Researcher: The starting design is an antibody Fv against a GYD family protein from unclassified Betaproteobacteria.

Target: MSTFVMLTHIDPEVLRNPHSYEELERRAMDAIHAQCPQVQWKSSYAVLGPNDYVDVFEAPDNETAAKVSALIRTHGRAHSEVWAATEWAKFKHMLHEMPA

Starting design: VH: EVQLQESGPSLVKPSQTLSLTCSVTGDSISSKKFSWIRKFPGNKLEYMGYIKFDGTAKYHPSLKSRISITRDTSKNQHYLQLSSVTTEDTATYYCANRVGMYWGEGTLVTVSA VL: DIVLTQSPATLSVTPGDSVSLSCRASQSVEIYLHWYQQKSHESPRLLIKYTSQLDSGIPSRFSGSGSGTDFTLSINSVETEDFGMYFCQQSFLHPSTFGGGTKLEIK

This is the structural model for those sequences.
């Protein structure tokens, strides 16, 4: 299982009605779990920047992570990008193991 | 492979609280959503509600005043409580993952005096 | 709540026949319409998700079509194991709802 960070920008028309957004988010997450059942959601944050949400999830491979992003677009009416990630502590451990 | 199993009493008296447990194996309830659905005599299905992976629940409006769905992530179980039952609550109760890919075997609960 | 009306209530057929089951929604559910099969003494089984997507392991003789308010489940060449109840479900709006079902029975 690999870790992925997803940045999502929601269509402004969706944010105009909070009830519509809640249903869109629910439908997008349902689609992800229905079509990508091996995905493990770790955390979600509403953020104060050019994007609206940051999510952290685990998936078995890049194709699954790409499908998650596609489902956000098709069911959530949102744009997303996905970053492969390594946990910071693990990255520091790898640096410590490198030859001098 | 994901497996769900309902457990609890098969007979409940009117005005009591119906309590059921769903035990999940093969997946973590902290990363997925799970639902309770019941089937009445006469083959009518009702979606009772679901629990999100953050532990909050969403309920059918007609049940909201007397339903509670909760979980224990350390046991990988989620629970249904339905208070103030009447004979009209007699049904087969199923737990399922939110998207309906995996269902428990169901448990018949009869409400009678 | 969104009401799903299934028709016919009962459909009697001979194995090998091809059949279509209808589900009509009281308002648009877009593509968020799913089909389940339930045989006697069994739990519901997801057949079709999102109008037309077969769930894993479902035979290709099952297919789904439609959009908005009118949906169809088709079974090409019914087999003996296909007899039972069929339910549609919408997941477009809370609360999620089911149709009343169509019983597929042997003639």

How does it sit?

Modeller: It straddles a target helix. VH Arg98 pairs with target Asp30, VH Phe53 reaches target strand residue Trp41, and VL Tyr32, Tyr50 and Phe92 cover target Arg27, Ala31 and His75. Numbering is sequential along each chain. All structures and binding effects here are computed, not measured.

Researcher: Might the VL S96D mutant be expected to bind more poorly?

Modeller: No; it should bind better, and becomes the parent. Neither serine nor aspartate at this CDR-L3 position holds a target contact, so the gain is unexplained.

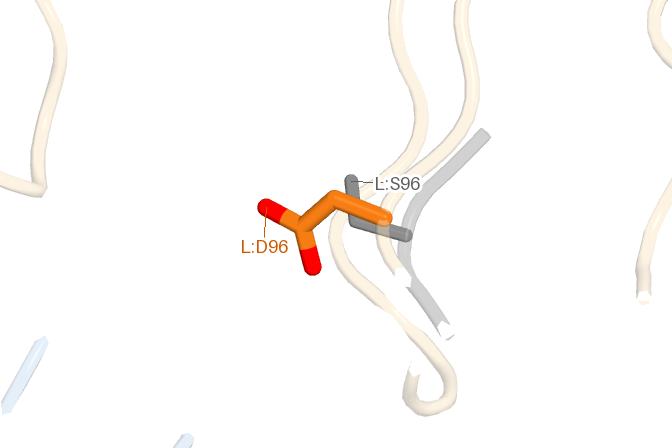
VL S96D, with no target residue near enough to draw; close-ups show old side chains gray, new ones orange and target residues blue. Only one of the repeated predictions is pictured each time, with dashes for its possible hydrogen bonds; the text goes by what most predictions agree on, which may be fewer bonds.

Researcher: True or false: VL F92R binds less tightly than the parent.

Modeller: True, far less tightly by prediction. VL Phe92 lies against target Arg27 and its backbone hydrogen-bonds to Arg26 and Arg27. The mutant has no reliable placement, perhaps because those arginines repel another.

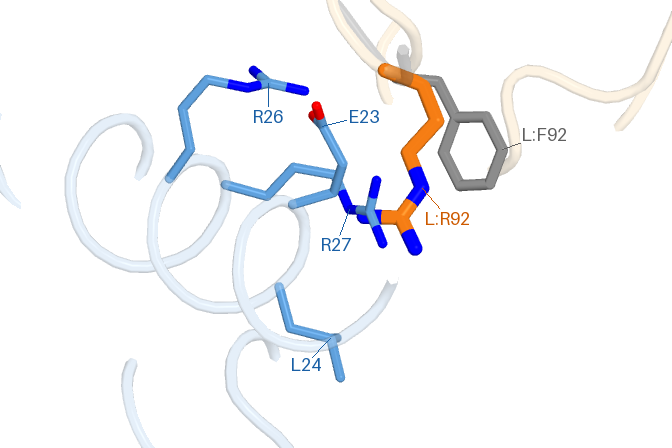
VL F92R overlaid on the parent's pose, with target Glu23, Leu24, Arg26 and Arg27.

Researcher: Would VH K33R with VL Y32I/Y50F bind weaker or stronger?

Modeller: Much weaker, most likely. VH Arg33 gains a salt bridge to target Asp30, but the VL replacements lose the tyrosines' hydrogen bonds to target His75 and the Ala31 backbone. Those losses plausibly outweigh the gain.

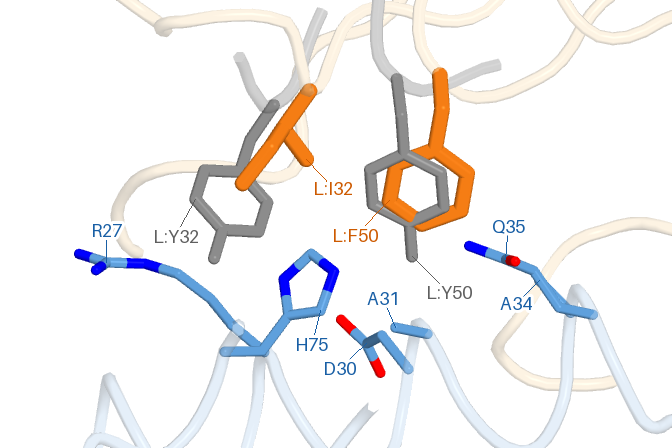
VL Y32I/Y50F with target Arg27, Asp30, Ala31, Ala34, Gln35 and His75.

Researcher: Should we expect poorer binding from VL L93S?

Modeller: No; binding should be similar, and the parent stays. The leucine rests against target Glu23 while serine only grazes it, suggesting this contact contributes little.

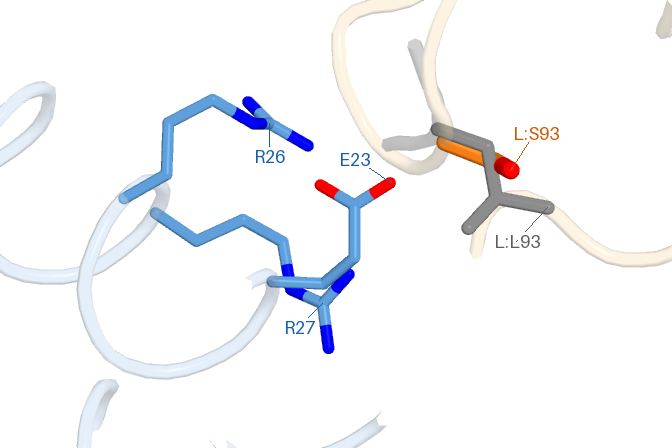
VL L93S with target Glu23, Arg26 and Arg27.

Researcher: True or false: VH S31A/R98T with VL Y50A loosens binding.

Modeller: True; the predicted loss is large. VH Ala31 gains a backbone hydrogen bond with target Trp41, but VH Thr98 cannot form the Asp30 salt bridge, and VL Ala50 no longer reaches the helix. Either loss could be responsible.

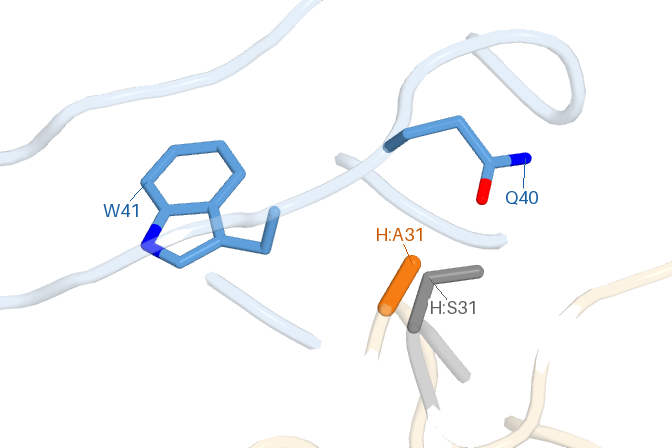
VH S31A with target Gln40 and Trp41.

Researcher: Is VH F53S weaker or stronger?

Modeller: Probably neither; roughly equal, so the parent stands. Serine gives up the CDR-H2 ring's contact with target Trp41, which seems dispensable in this parent.

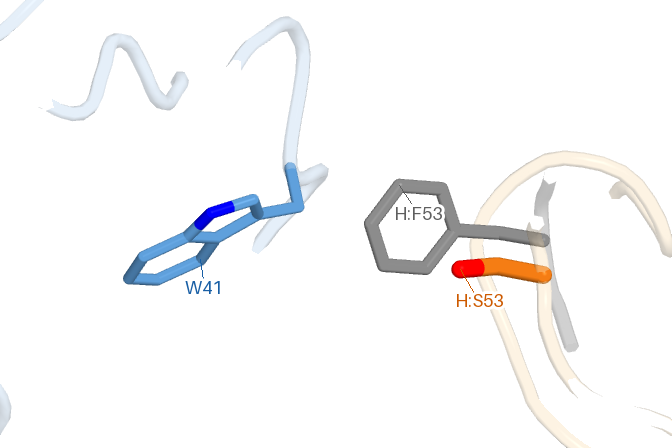
VH F53S with target Trp41.

Researcher: Might VH K33R/K52S/A57T bind more poorly?

Modeller: No; it is expected to bind better, and is the new parent. In CDR-H1, Lys33 only brushes the helix, whereas the longer arginine pairs with target Glu25 and lies against Met29. VH positions 52 and 57 make no lasting contact before or after. VH Ser31 also gains a backbone hydrogen bond with target Trp41. Arginine is a plausible contributor, but is not isolated.

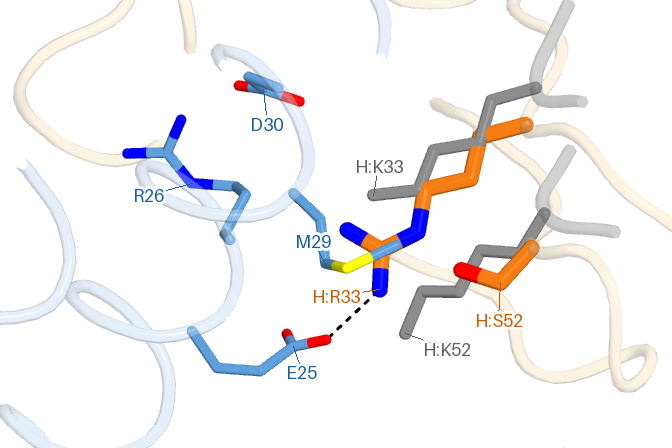
VH K33R/K52S with target Glu25, Arg26, Met29 and Asp30.

Researcher: True or false: VL E30K binds less tightly.

Modeller: True, with a steep predicted drop. The CDR-L1 glutamate forms a salt bridge with target loop residue Arg77. Lysine presumably turns attraction into repulsion, and the mutant cannot be placed with confidence.

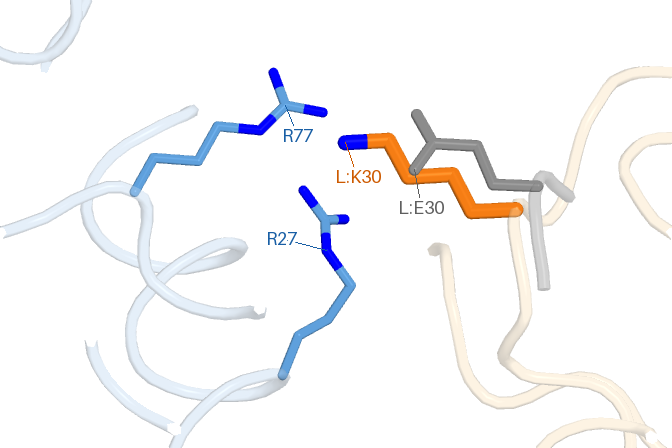
VL E30K overlaid on the parent's pose, with target Arg27 and Arg77.

Researcher: Would VL S91E come out weaker or stronger?

Modeller: Far weaker, most likely. The backbone hydrogen bond to target Arg26 survives, but the new carboxylate sits near target Asp30. Like charges probably make this a poor place for an acid.

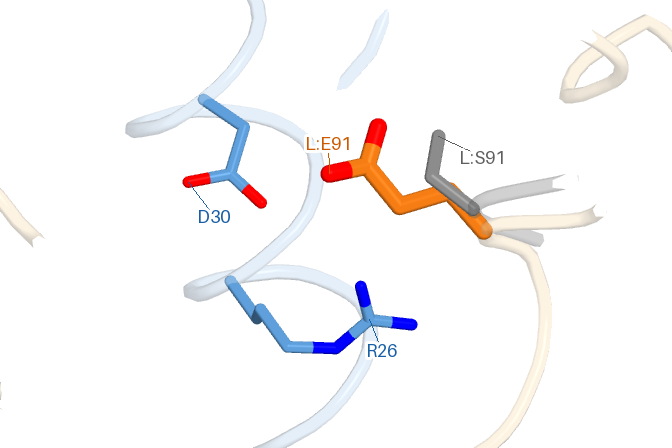
VL S91E with target Arg26 and Asp30.

Researcher: Is poorer binding expected from VH K58Y with VL H94Y?

Modeller: No; it should bind better, and both substitutions carry forward. VH Tyr58 gives up lysine's salt bridge to target Glu22. However, where VL His94 only skims the helix, Tyr94 lies against target Arg26 and its backbone hydrogen-bonds to Glu23. VH Tyr50 gains a hydrogen bond to that arginine as VL Ser91 and Phe92 lose theirs. Aromatic rings suit arginine's flat, charged group, which may explain the pair's advantage.

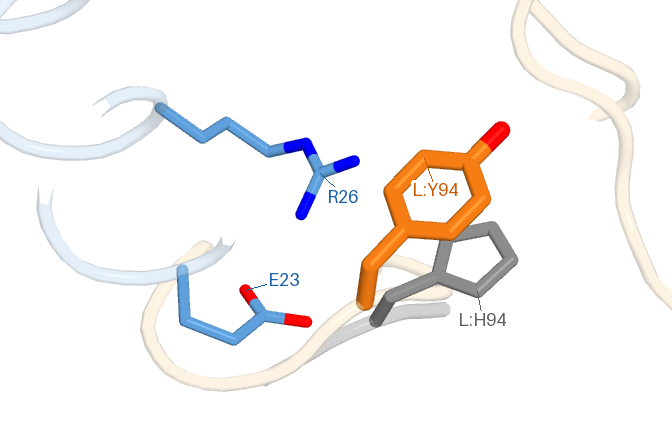
VL H94Y with target Glu23 and Arg26.

Researcher: True or false: VH D27N/R33H binds less tightly.

Modeller: True, it is predicted to be weaker. Asparagine drops VH Asp27's hydrogen bond to target Gln40. In this parent VH Arg33 bonds to target Asp30 and the Met29 backbone; histidine, shorter and mostly neutral, does neither. Both changes may contribute.

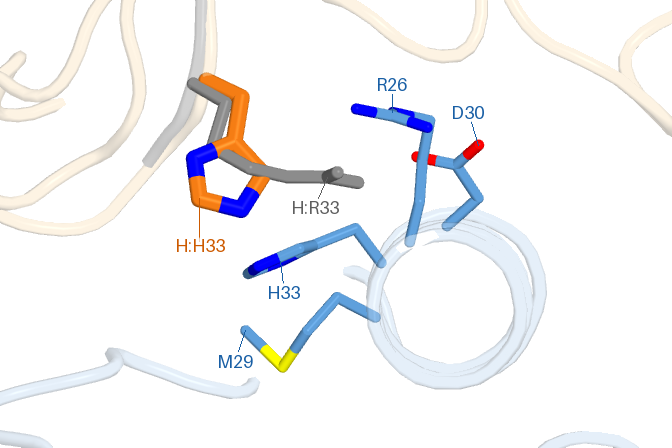
VH R33H with target Arg26, Met29, Asp30 and His33.

Researcher: Weaker or stronger for VL F92N?

Modeller: Much weaker, by prediction. Asparagine hydrogen-bonds to target Arg27 but loses the ring's broad contact with it, and the salt bridge from VL Glu30 moves from Arg77 to Arg27. Together with F92R, this suggests the aromatic face matters.

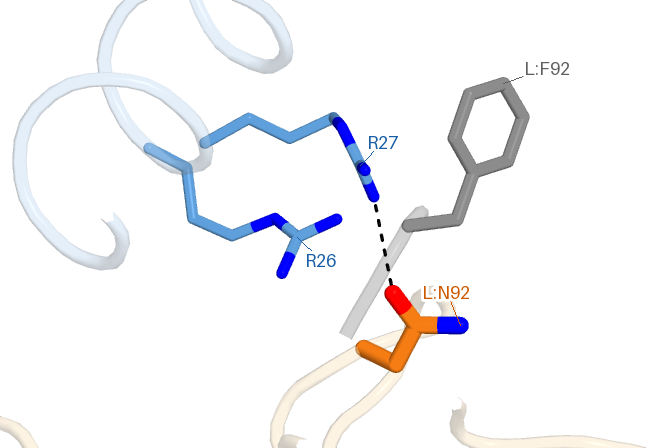
VL F92N with target Arg26 and Arg27.

Researcher: Might VH F53V/Y58A with VL Y32R bind more poorly?

Modeller: Yes, far poorer binding is expected, and no dependable pose emerges. In the parent, VH Phe53 covers the target strand from Trp41 to Ser43, VH Tyr58 is peripheral, and VL Tyr32 contacts target Arg27 and His75. Placing arginine beside Arg27 is one possible cause.

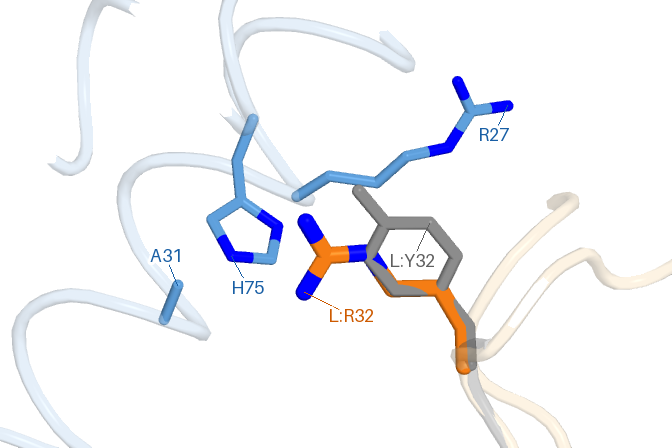
VL Y32R overlaid on the parent's pose, with target Arg27, Ala31 and His75.

Researcher: True or false: VL Q53E/Y94L weakens binding.

Modeller: True, greatly so in the model. VL position 53 only grazes target Gln35 either way. VL Leu94 still touches target Arg26 but loses the backbone hydrogen bond to Glu23, and VH Arg33 loses its bond to the Met29 backbone. The fit appears to shift.

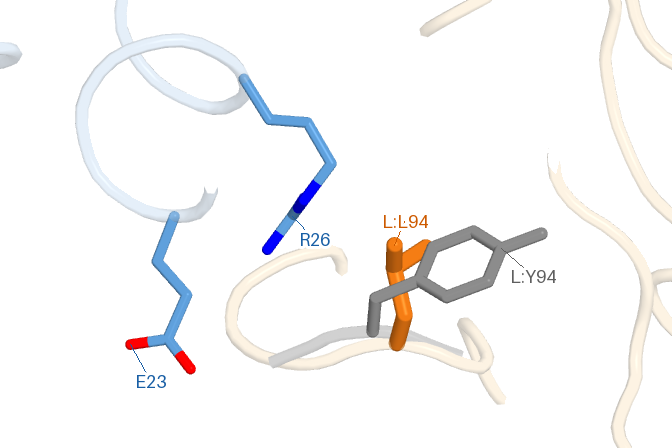
VL Y94L with target Glu23 and Arg26.

Researcher: Would VH Y50L with VL Y50T be weaker or stronger?

Modeller: Far weaker, most likely. The VH tyrosine hydrogen-bonds to target Arg26, and the VL tyrosine to the Ala31 backbone while touching His75. Neither smaller replacement keeps contact, so reach and hydroxyl placement probably matter.

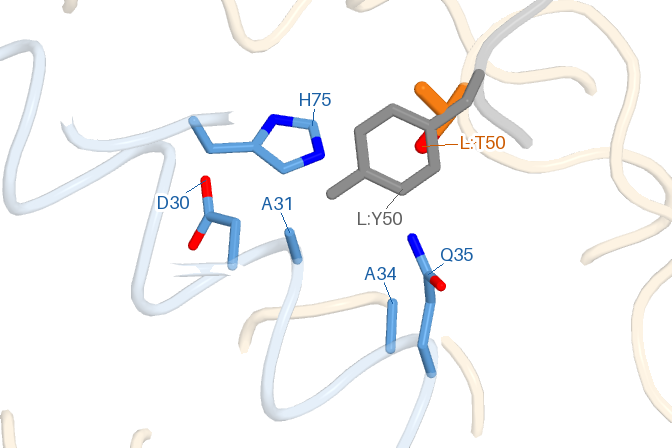
VL Y50T with target Asp30, Ala31, Ala34, Gln35 and His75.

Researcher: Should VH R33S/R98V bind more poorly?

Modeller: Yes, a large loss is expected. Both arginines form salt bridges with target Asp30. VH Val98 still touches it and VH Ser33 falls short, but neither offsets its charge, the likely problem.

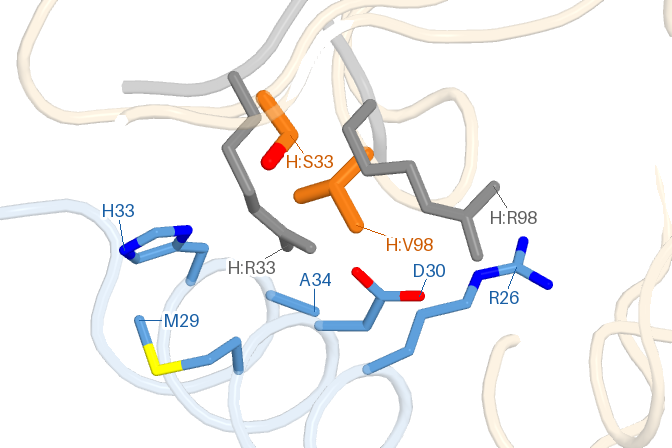
VH R33S/R98V with target Arg26, Met29, Asp30, His33 and Ala34.

Researcher: True or false: VH D27G with VL Y94L binds less tightly.

Modeller: True, by a wide predicted margin. Glycine loses the hydrogen bond to target Gln40, VH Ser31 loses its bonds to that strand, and VL Leu94 again lacks the bond to target Glu23. Y94L recurs in sharply weakened mutants, making it a suspect, though it never appears alone.

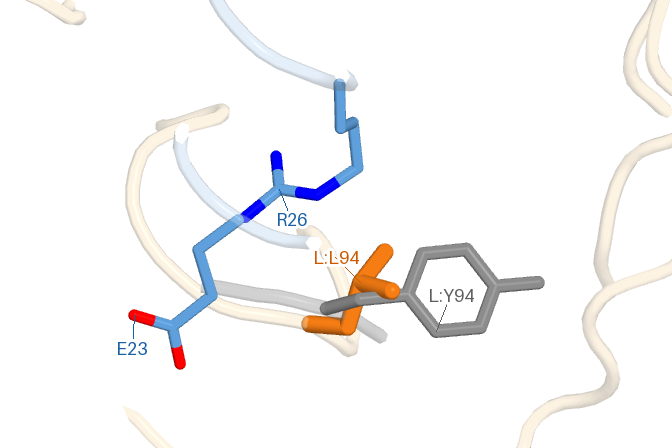
VL Y94L with target Glu23 and Arg26.

Researcher: Is VH Y58W with VL L93R weaker or stronger?

Modeller: Much weaker, most likely. Tryptophan, like tyrosine, hardly meets target Glu22. VL Arg93 loses leucine's contact with target Glu23 and approaches Arg26. Since serine is tolerated there, added bulk or charge seems likelier to hurt than the lost contact, though tryptophan may share the blame.

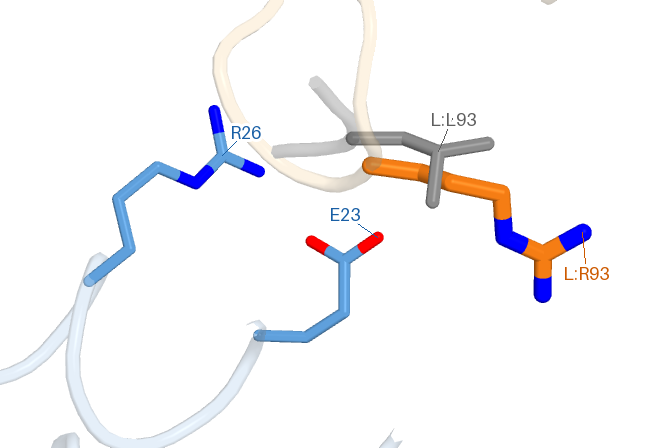
VL L93R with target Glu23 and Arg26.

Researcher: Which design is best overall?

Modeller: The one carrying VH K33R/K52S/A57T/K58Y and VL H94Y/S96D. It is predicted to bind far better than the start, with a confidently modelled interface.

Final design: VH: EVQLQESGPSLVKPSQTLSLTCSVTGDSISSKRFSWIRKFPGNKLEYMGYISFDGTTYYHPSLKSRISITRDTSKNQHYLQLSSVTTEDTATYYCANRVGMYWGEGTLVTVSA VL: DIVLTQSPATLSVTPGDSVSLSCRASQSVEIYLHWYQQKSHESPRLLIKYTSQLDSGIPSRFSGSGSGTDFTLSINSVETEDFGMYFCQQSFLYPDTFGGGTKLEIK

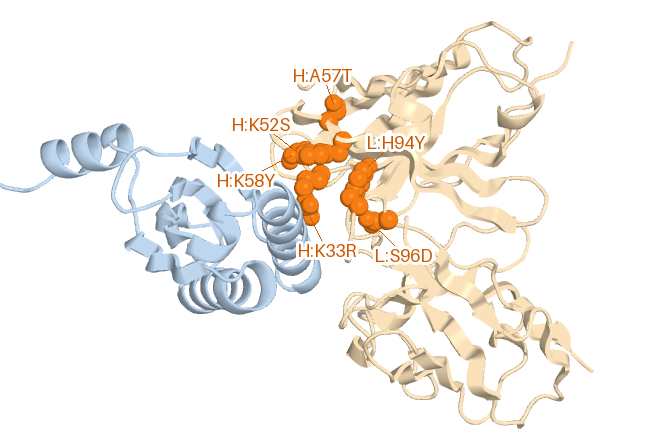
The final complex, with the target pale blue, the binder pale orange and side chains that differ from the start as orange spheres.

Researcher: What does this target want from a binder?

Modeller: The predictions favor matching the helix's alternating charges. Arginines at VH 33 and 98 meet target Asp30, while aromatic rings cover the target's arginines: VH Tyr50 and VL Tyr94 at Arg26, VL Phe92 and Tyr32 at Arg27. VL Tyr32 and Tyr50 add hydrogen bonds to target His75 and Ala31, VL Glu30 pairs with target Arg77, and VH Asp27 and Ser31 hold the strand around target Gln40.

Single substitutions give the clearest support for phenylalanine at VL 92, glutamate at VL 30 and, for unexplained reasons, aspartate at VL 96; most other preferences are inferred from combinations. VH 53 and VL 93 each tolerate serine in an early parent. The predictions argue against positive charge near the target's arginines, an acid at VL 91 beside target Asp30, and stripping the contacting tyrosines of their rings or hydroxyls.